User: What surface does this minibinder cover? Its target is BTB/POZ and MATH domain-containing protein 3-like isoform X1 from Pentapetalae, possibly just one domain of it.

Target sequence: MDSSNSGESSTIVKVSQQLKITNYSLLKGIGSGKYISSEPFSVDGNDWAIYFYPDGKNEDFNAAYVSVFIVLISDTGKDVKALFELVLLDQTGNDNDMVHSQFQGTLLREAYTMRYPGSMWGYKKFIKKIDLESSNFLKDDCIYINCTIGVVKTHMEEHASFTILP

Starting binder, 73 residues: MPEDRDPTREERIEFVVDIVMLALFPALKIFGSPGEPRLRRLRRRAKREVERLFAAGEYRFSRVKRRAVAAAR

Predicted starting complex, target first:
Amino acid sequence: MDSSNSGESSTIVKVSQQLKITNYSLLKGIGSGKYISSEPFSVDGNDWAIYFYPDGKNEDFNAAYVSVFIVLISDTGKDVKALFELVLLDQTGNDNDMVHSQFQGTLLREAYTMRYPGSMWGYKKFIKKIDLESSNFLKDDCIYINCTIGVVKTHMEEHASFTILP
Amino acid sequence: MPEDRDPTREERIEFVVDIVMLALFPALKIFGSPGEPRLRRLRRRAKREVERLFAAGEYRFSRVKRRAVAAAR
Repeated sequence: MDSSNSGESSTIVKVSQQLKITNYSLLKGIGSGKYISSEPFSVDGNDWAIYFYPDGKNEDFNAAYVSVFIVLISDTGKDVKALFELVLLDQTGNDNDMVHSQFQGTLLREAYTMRYPGSMWGYKKFIKKIDLESSNFLKDDCIYINCTIGVVKTHMEEHASFTILP
Repeated sequence: MPEDRDPTREERIEFVVDIVMLALFPALKIFGSPGEPRLRRLRRRAKREVERLFAAGEYRFSRVKRRAVAAAR
């Protein structure tokens, strides 16, 4: 590792996963701070999940909002730098998804650093419940949320790992 | 307006406890503090062990989870 130039490169390992919420009407009203989790999924050696809070993550908004977060589940002992996207799917086929994405126009060095299991990125005010309930995002008591995680790998960081054995 | 900060110490504890509850009840679908008295008691036992381990300086997730599962049983 003898290069002193700015020849480091970064790649993004991107994985997408979907959370399907069934029986929304039965989940509505369970209380703030309660959530449904997707199955864990792996991105570049770390496990993640999508958390859906039908009455909001906490009590700040009188349960007027749904909250949605992407959550780091695993602990590998290293910080994880990532970019995130959450999409609430339009179920009419009219291509009117609600998109929250960092992948357009965001510089890689502005990626979020996730340090602990339970670190999360997302929105306390993802969508108002009244808007969701009158929308094409809710159909047949089901909601679909797509998540994309782009883990930023810097090759300089990987090459800077010390080799203990000569 | 996304939220993107590191969890507080209490939030880290609550996260571990949620995962412990899933290990004790693999069919658990709804997370967070339960209203059912039996689940609340088991959750409190798990939380006490996680708090004790954190206070003793043990933060490694797999070790804390394993010990808290054992203590709750």

Model: It covers several strands and their adjoining loops. The binder's N-terminal loop lies along the target strand carrying Trp121 and Gly122, its first helix meets target Tyr116, Pro117 and Tyr35, and the following loop runs beside target Lys34 and Tyr35. Its third helix reaches target Asp75. Every structure and binding outcome here is computed, not measured.

User: What does the substitution Pro2Leu do?

Model: Binder Pro2 rests against target Trp121 and Tyr123. The predicted effect is neutral, so the start remains the running best. Leucine touches both rings too, suggesting that either nonpolar side chain serves, although binder Glu3 loses its salt bridge to target Lys124.

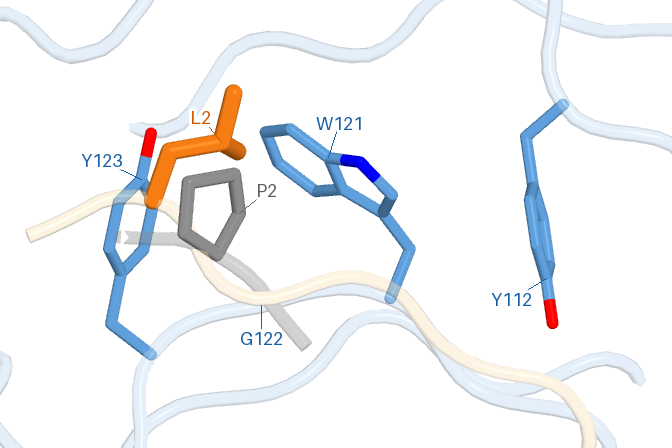
Pro2Leu near target Trp121 and Tyr123, with the old side chain gray, the new one orange and target residues blue. Only one of the repeated predictions is pictured each time, with dashes for its possible hydrogen bonds; a bond that most other predictions lack is treated as absent in the text.

User: And Asp6Lys, in the same loop?

Model: Binder Asp6 forms a salt bridge with target Arg115 and touches Tyr116. This candidate is a far poorer predicted binder, with no reliable placement on the target. Reversing the charge probably turns attraction to the arginine into repulsion.

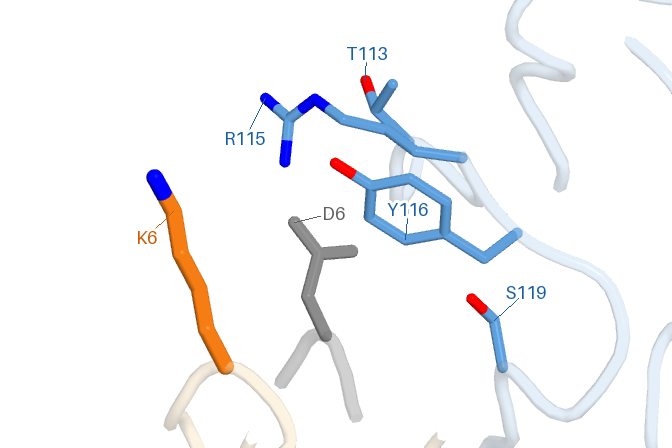
Asp6Lys laid onto the earlier pose, beside target Arg115 and Tyr116.

User: What about Asp18Gly?

Model: Asp18, in the binder's first helix, lies against target Tyr35 and hydrogen-bonds to it. The predicted effect is strongly negative, and the complex is uncertain. Glycine removes the bonding side chain and may also loosen the helix.

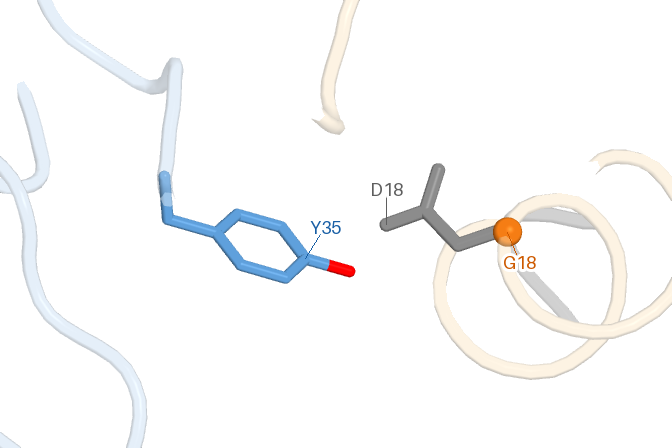
Asp18Gly beside target Tyr35.

User: How does Gly32Gln fare?

Model: Binder Gly32 sits in a loop, grazing target Gly33, Lys34 and Tyr35. Glutamine makes a poorer predicted binder, without a dependable pose. The loop may need glycine's small size or backbone freedom.

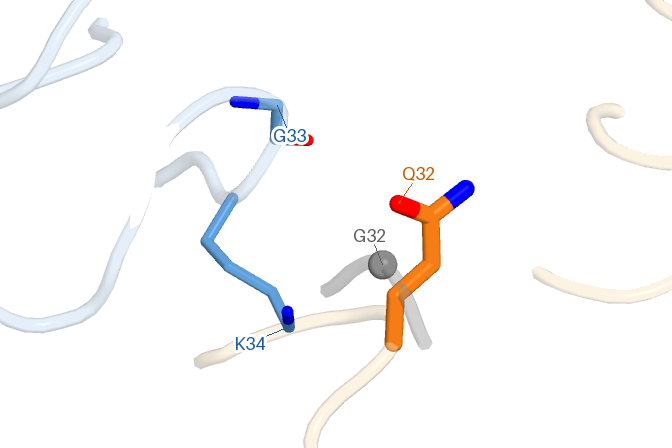
Gly32Gln near target Gly33 and Lys34.

User: What happens with Glu11Trp+Arg12Met?

Model: In the binder's first helix, Glu11 just reaches target Lys57, while Arg12 leans on target Tyr116. The pair has a large negative predicted effect, and no clear binding mode emerges. Replacing two charged side chains with hydrophobic ones may suit this surface badly, but their shares cannot be separated.

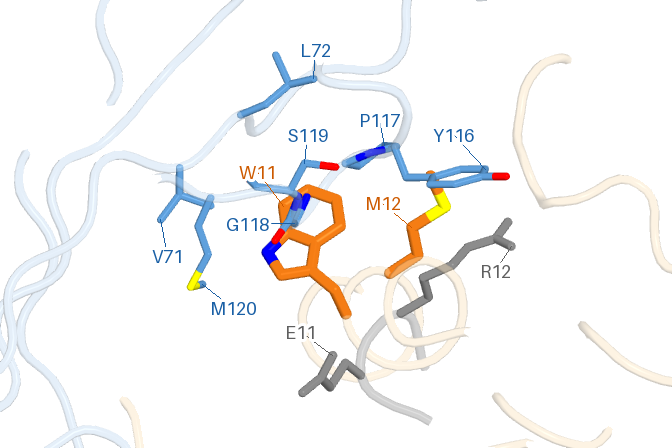
Glu11Trp+Arg12Met laid onto the earlier pose, near target Val71, Tyr116 and Met120.

User: And Glu11Asp+Lys29Ala?

Model: Binder Glu11 grazes target Lys57, and binder loop residue Lys29 brushes target Tyr35 and Ile36. The predicted effect is negative. The candidate's placement is uncertain, and such faint original contacts do not explain the decline.

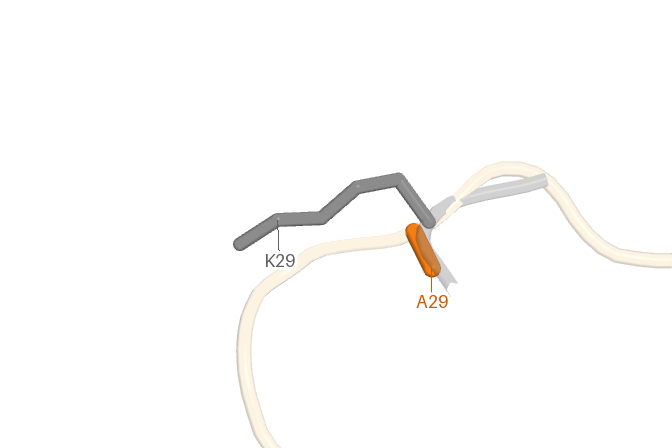
Lys29Ala, with no target residue close enough to draw.

User: What does Arg12Glu do alone?

Model: It replaces the binder arginine lying against target Tyr116, and gives a much poorer predicted binder. No trustworthy pose results. Arginine's flat, positive end can interact favorably with an aromatic ring, which a shorter, negative side chain probably cannot reproduce.

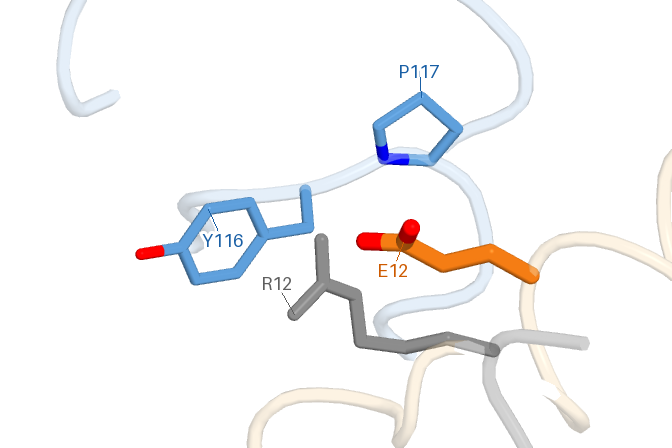
Arg12Glu near target Tyr116 and Pro117.

User: How about Gly35Lys?

Model: Binder Gly35, in a loop, has no consistent target contact. The predicted effect is strongly positive, and this candidate becomes the running best. The lysine only brushes target Lys34, while binder Asp6 stops packing against target Arg115, so contacts do not explain the gain. Replacing glycine might steady the loop.

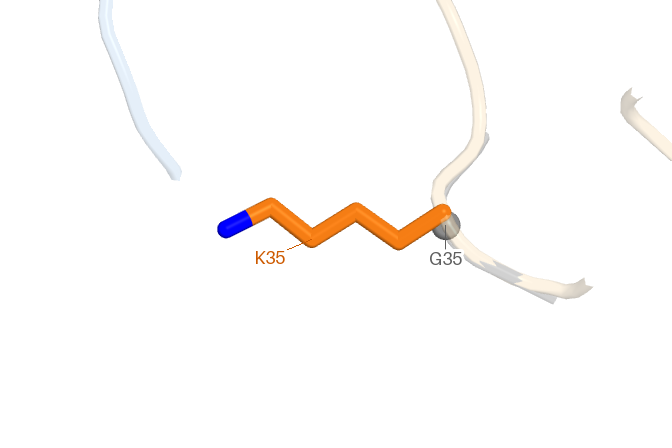
Gly35Lys, with no target residue near enough to show.

User: With Gly35Lys carried forward, what does Glu3Asp do?

Model: Binder Glu3 now touches target Phe69 and Lys124 and shares a backbone hydrogen bond with Gly122. Aspartate makes a better predicted binder and joins Gly35Lys in the running best. The contacts stay the same, so the shorter acid may simply fit with less flexibility to lose.

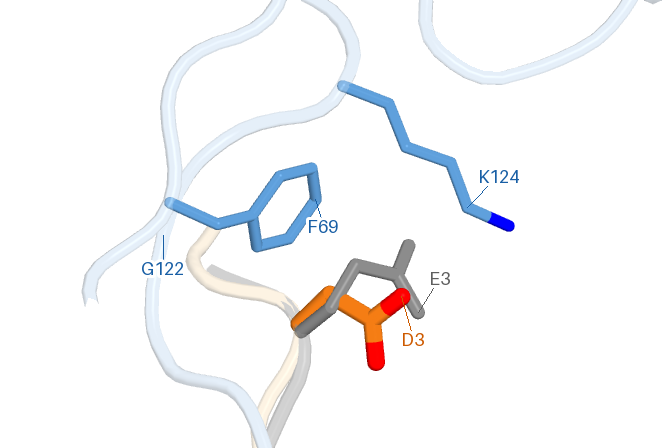
Glu3Asp among target Phe69, Gly122 and Lys124.

User: What about Arg12Pro on that background?

Model: Binder Arg12 still rests on target Tyr116. The predicted effect is sharply negative, with no settled pose. Proline lacks arginine's reach and likely disturbs the first helix too.

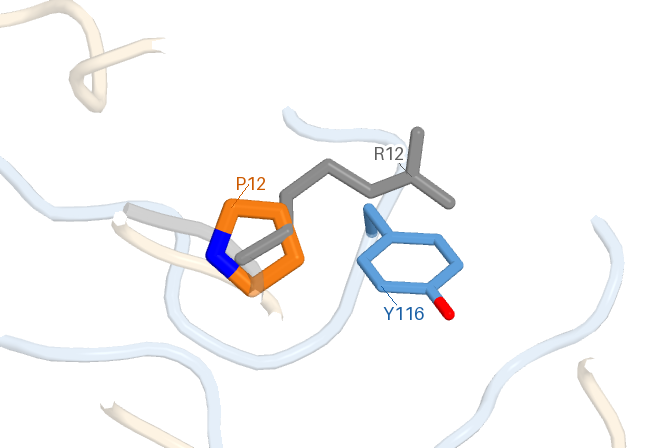
Arg12Pro beside target Tyr116.

User: And Arg12Met+Lys29His?

Model: Binder Arg12 meets target Tyr116, and binder Lys29 skims target Tyr35 and Ile36. Together the substitutions give a far poorer predicted binder. Both new residues keep those contacts, but binder Asp6 loses a backbone hydrogen bond to target Tyr112, and binder Ile30 no longer packs against target Ile30. Merely touching Tyr116 may be insufficient, though histidine could also contribute.

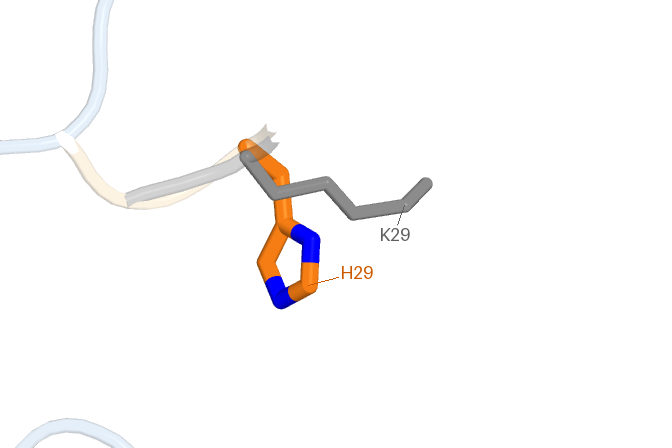
Lys29His, with no target residue within drawing distance.

User: How does Arg12Lys compare with the running best?

Model: It keeps the positive charge where binder Arg12 meets target Tyr116. The predicted effect is negative, though milder than with glutamate or proline. Lysine still contacts the ring, suggesting that charge helps and arginine's flat guanidinium group adds something more.

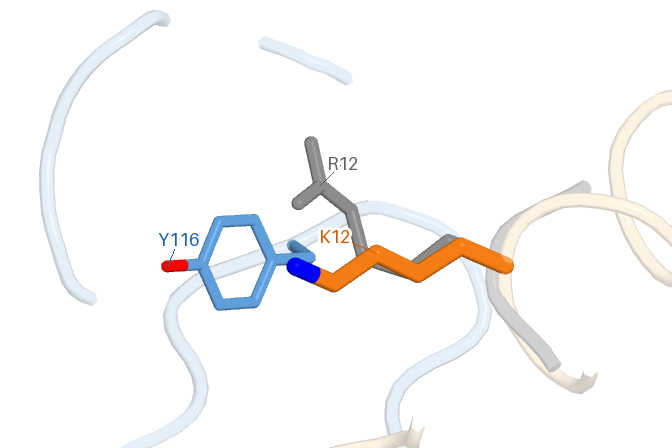
Arg12Lys next to target Tyr116.

User: What does Asp18Met do?

Model: It replaces the binder carboxylate that hydrogen-bonds to target Tyr35. The result is a much poorer predicted binder with no reliable pose. Methionine suits helices, so this and the glycine candidate together point to the missing polar interaction as the likely cause.

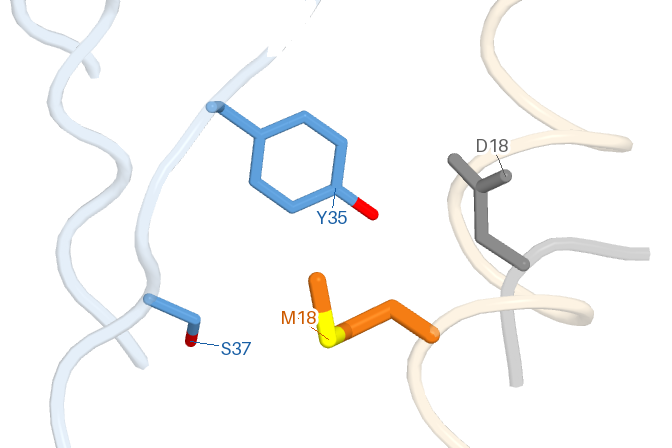
Asp18Met near target Tyr35 and Ser37.

User: And Met1Leu?

Model: The binder's first residue lightly touches target Tyr123. Predicted binding is essentially unchanged, and the running best keeps methionine. Leucine makes the same glancing contact, so this position probably contributes little.

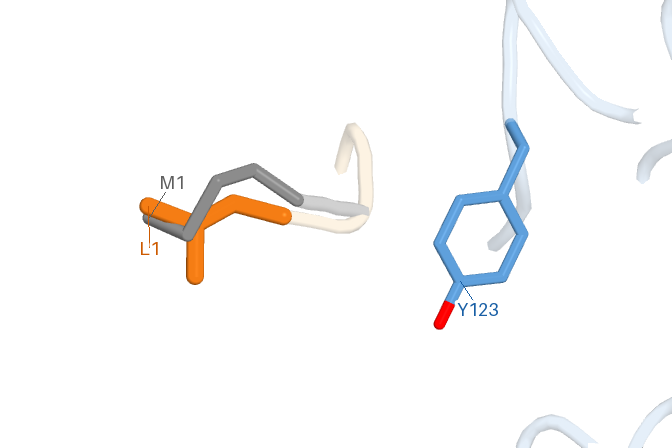
Met1Leu beside target Tyr123.

User: What happens with Arg12Tyr+Ile30Leu?

Model: Binder Arg12 contacts target Tyr116, while the binder's loop residue Ile30 nestles against target Ile30 and Lys34. The predicted effect is strongly negative, leaving the pose unresolved. That fits the other losses of Arg12, although leucine's different branching may also matter.

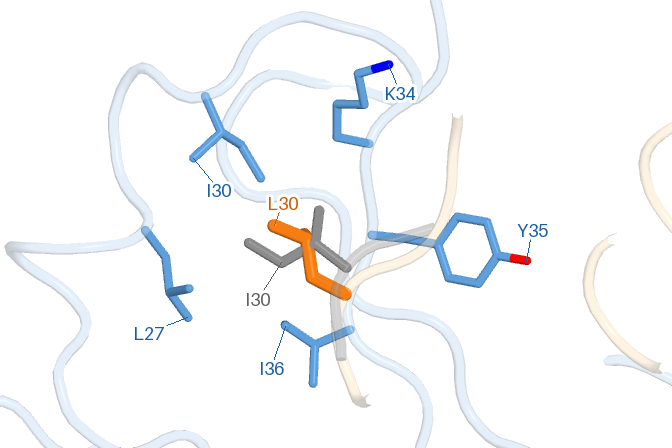
Binder Ile30Leu near target Leu27, Ile30, Lys34 and Ile36.

User: How about Asp4Lys+Tyr59Gln?

Model: Both sit in binder loops. Asp4 lies against target Tyr112 with a backbone hydrogen bond, and Tyr59 grazes target Asp75. This is a far poorer predicted binder. Lysine touches target Tyr112 and Trp121 but lacks the hydrogen bond, while glutamine makes no lasting contact. The lost bond may matter, but neither substitution is isolated.

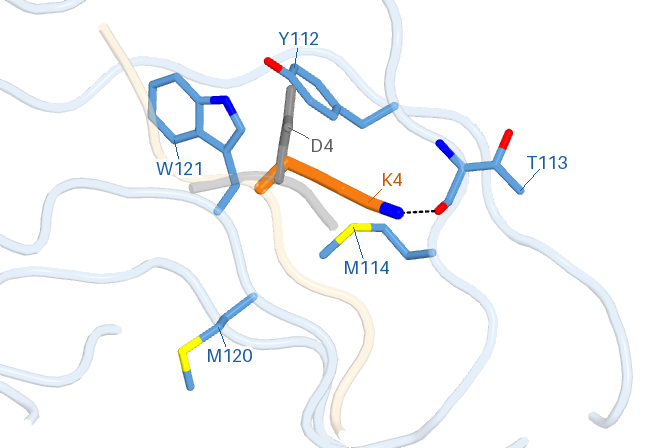
Asp4Lys near target Tyr112 and Trp121.

User: And Asp18Trp+Phe61Lys?

Model: Binder Asp18 bonds to target Tyr35, and Phe61, in the binder's third helix, rests on target Asp75. A large negative effect is predicted, with no dependable complex. Losing Asp18 could be enough, given its single substitutions, so lysine's role remains unclear.

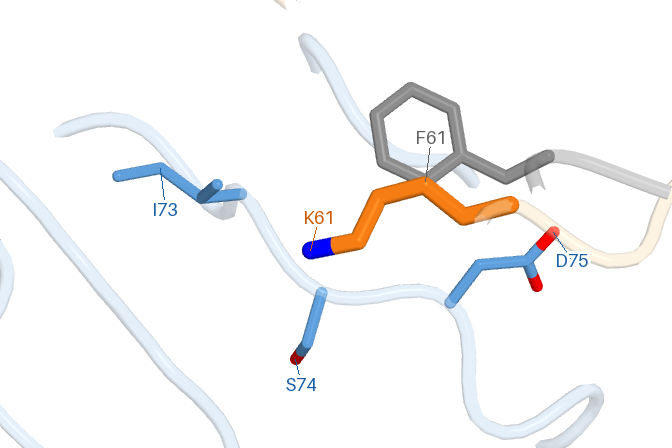
Phe61Lys near target Ile73, Ser74 and Asp75.

User: What about Ser33Glu+Phe61Val?

Model: Binder loop residue Ser33 makes a backbone hydrogen bond to target Lys34, and binder Phe61 touches target Asp75. The predicted effect is positive, and both substitutions enter the running best. Glutamate keeps the bond, while valine contacts target Asp75 and Pro117 and adds a backbone hydrogen bond to Asp75. Binder Glu11 and Arg60 gain salt bridges to target Lys57 and Asp75 respectively, and binder Asp6 gains packing against target Tyr116. The smaller valine may allow closer seating, and glutamate may suit the nearby lysine, but neither can be credited alone.

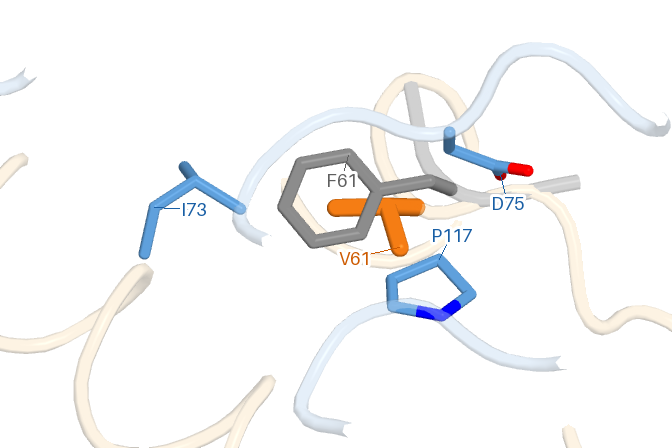
Phe61Val among target Ile73, Asp75 and Pro117.

User: What does Phe15Asp+Asp18Pro do?

Model: From the binder's first helix, Phe15 covers target Ile73, Pro117 and Gly118, and Asp18 bonds to target Tyr35. The candidate is a much poorer predicted binder and cannot be placed reliably. Charge on a nonpolar patch, a lost hydrogen bond and proline within a helix could all contribute.

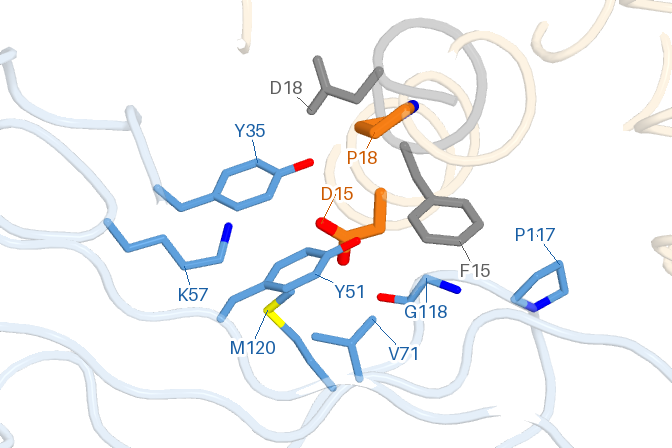
Phe15Asp+Asp18Pro near target Tyr35, Pro117 and Gly118.

User: Which design ranks highest overall, and what does this target want?

Model: The design with Glu3Asp+Ser33Glu+Gly35Lys+Phe61Val ranks highest. It is a far better predicted binder than the start, with a confidently modelled interface.

Its sequence: MPDDRDPTREERIEFVVDIVMLALFPALKIFGEPKEPRLRRLRRRAKREVERLFAAGEYRVSRVKRRAVAAAR

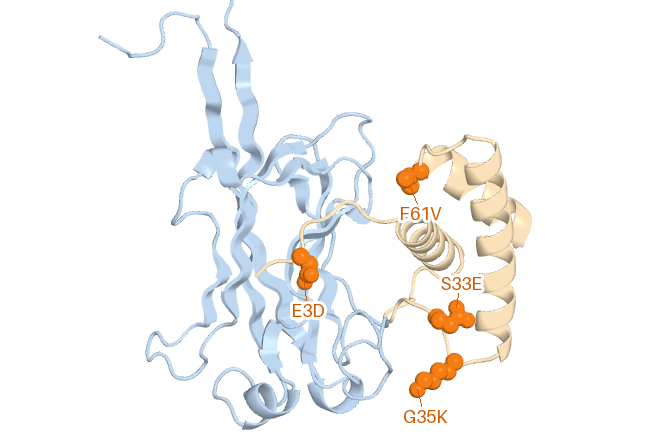
The whole final complex, with the target pale blue, the binder pale orange and side chains that differ from the start as orange spheres.

The predictions most clearly favor three charged binder residues: Asp6 against target Arg115, Arg12 against target Tyr116, and Asp18 bonded to target Tyr35. Binder Phe15, Ile30 and Phe31 supply nonpolar packing, though no candidate isolates their contributions. Backbone hydrogen bonds hold binder positions 3 and 31 against target Gly122 and Tyr35 respectively, and binder positions 4 to 6 against target Tyr112.

Elsewhere on the binder, the predictions favor a short acid at 3, glycine over glutamine at 32, lysine over glycine at 35, and glutamate at 33 together with valine at 61. Leucine is tolerated at 1 or 2. They disfavor reversing the charge at 6, removing the carboxylate at 18, and replacing Arg12, even with lysine.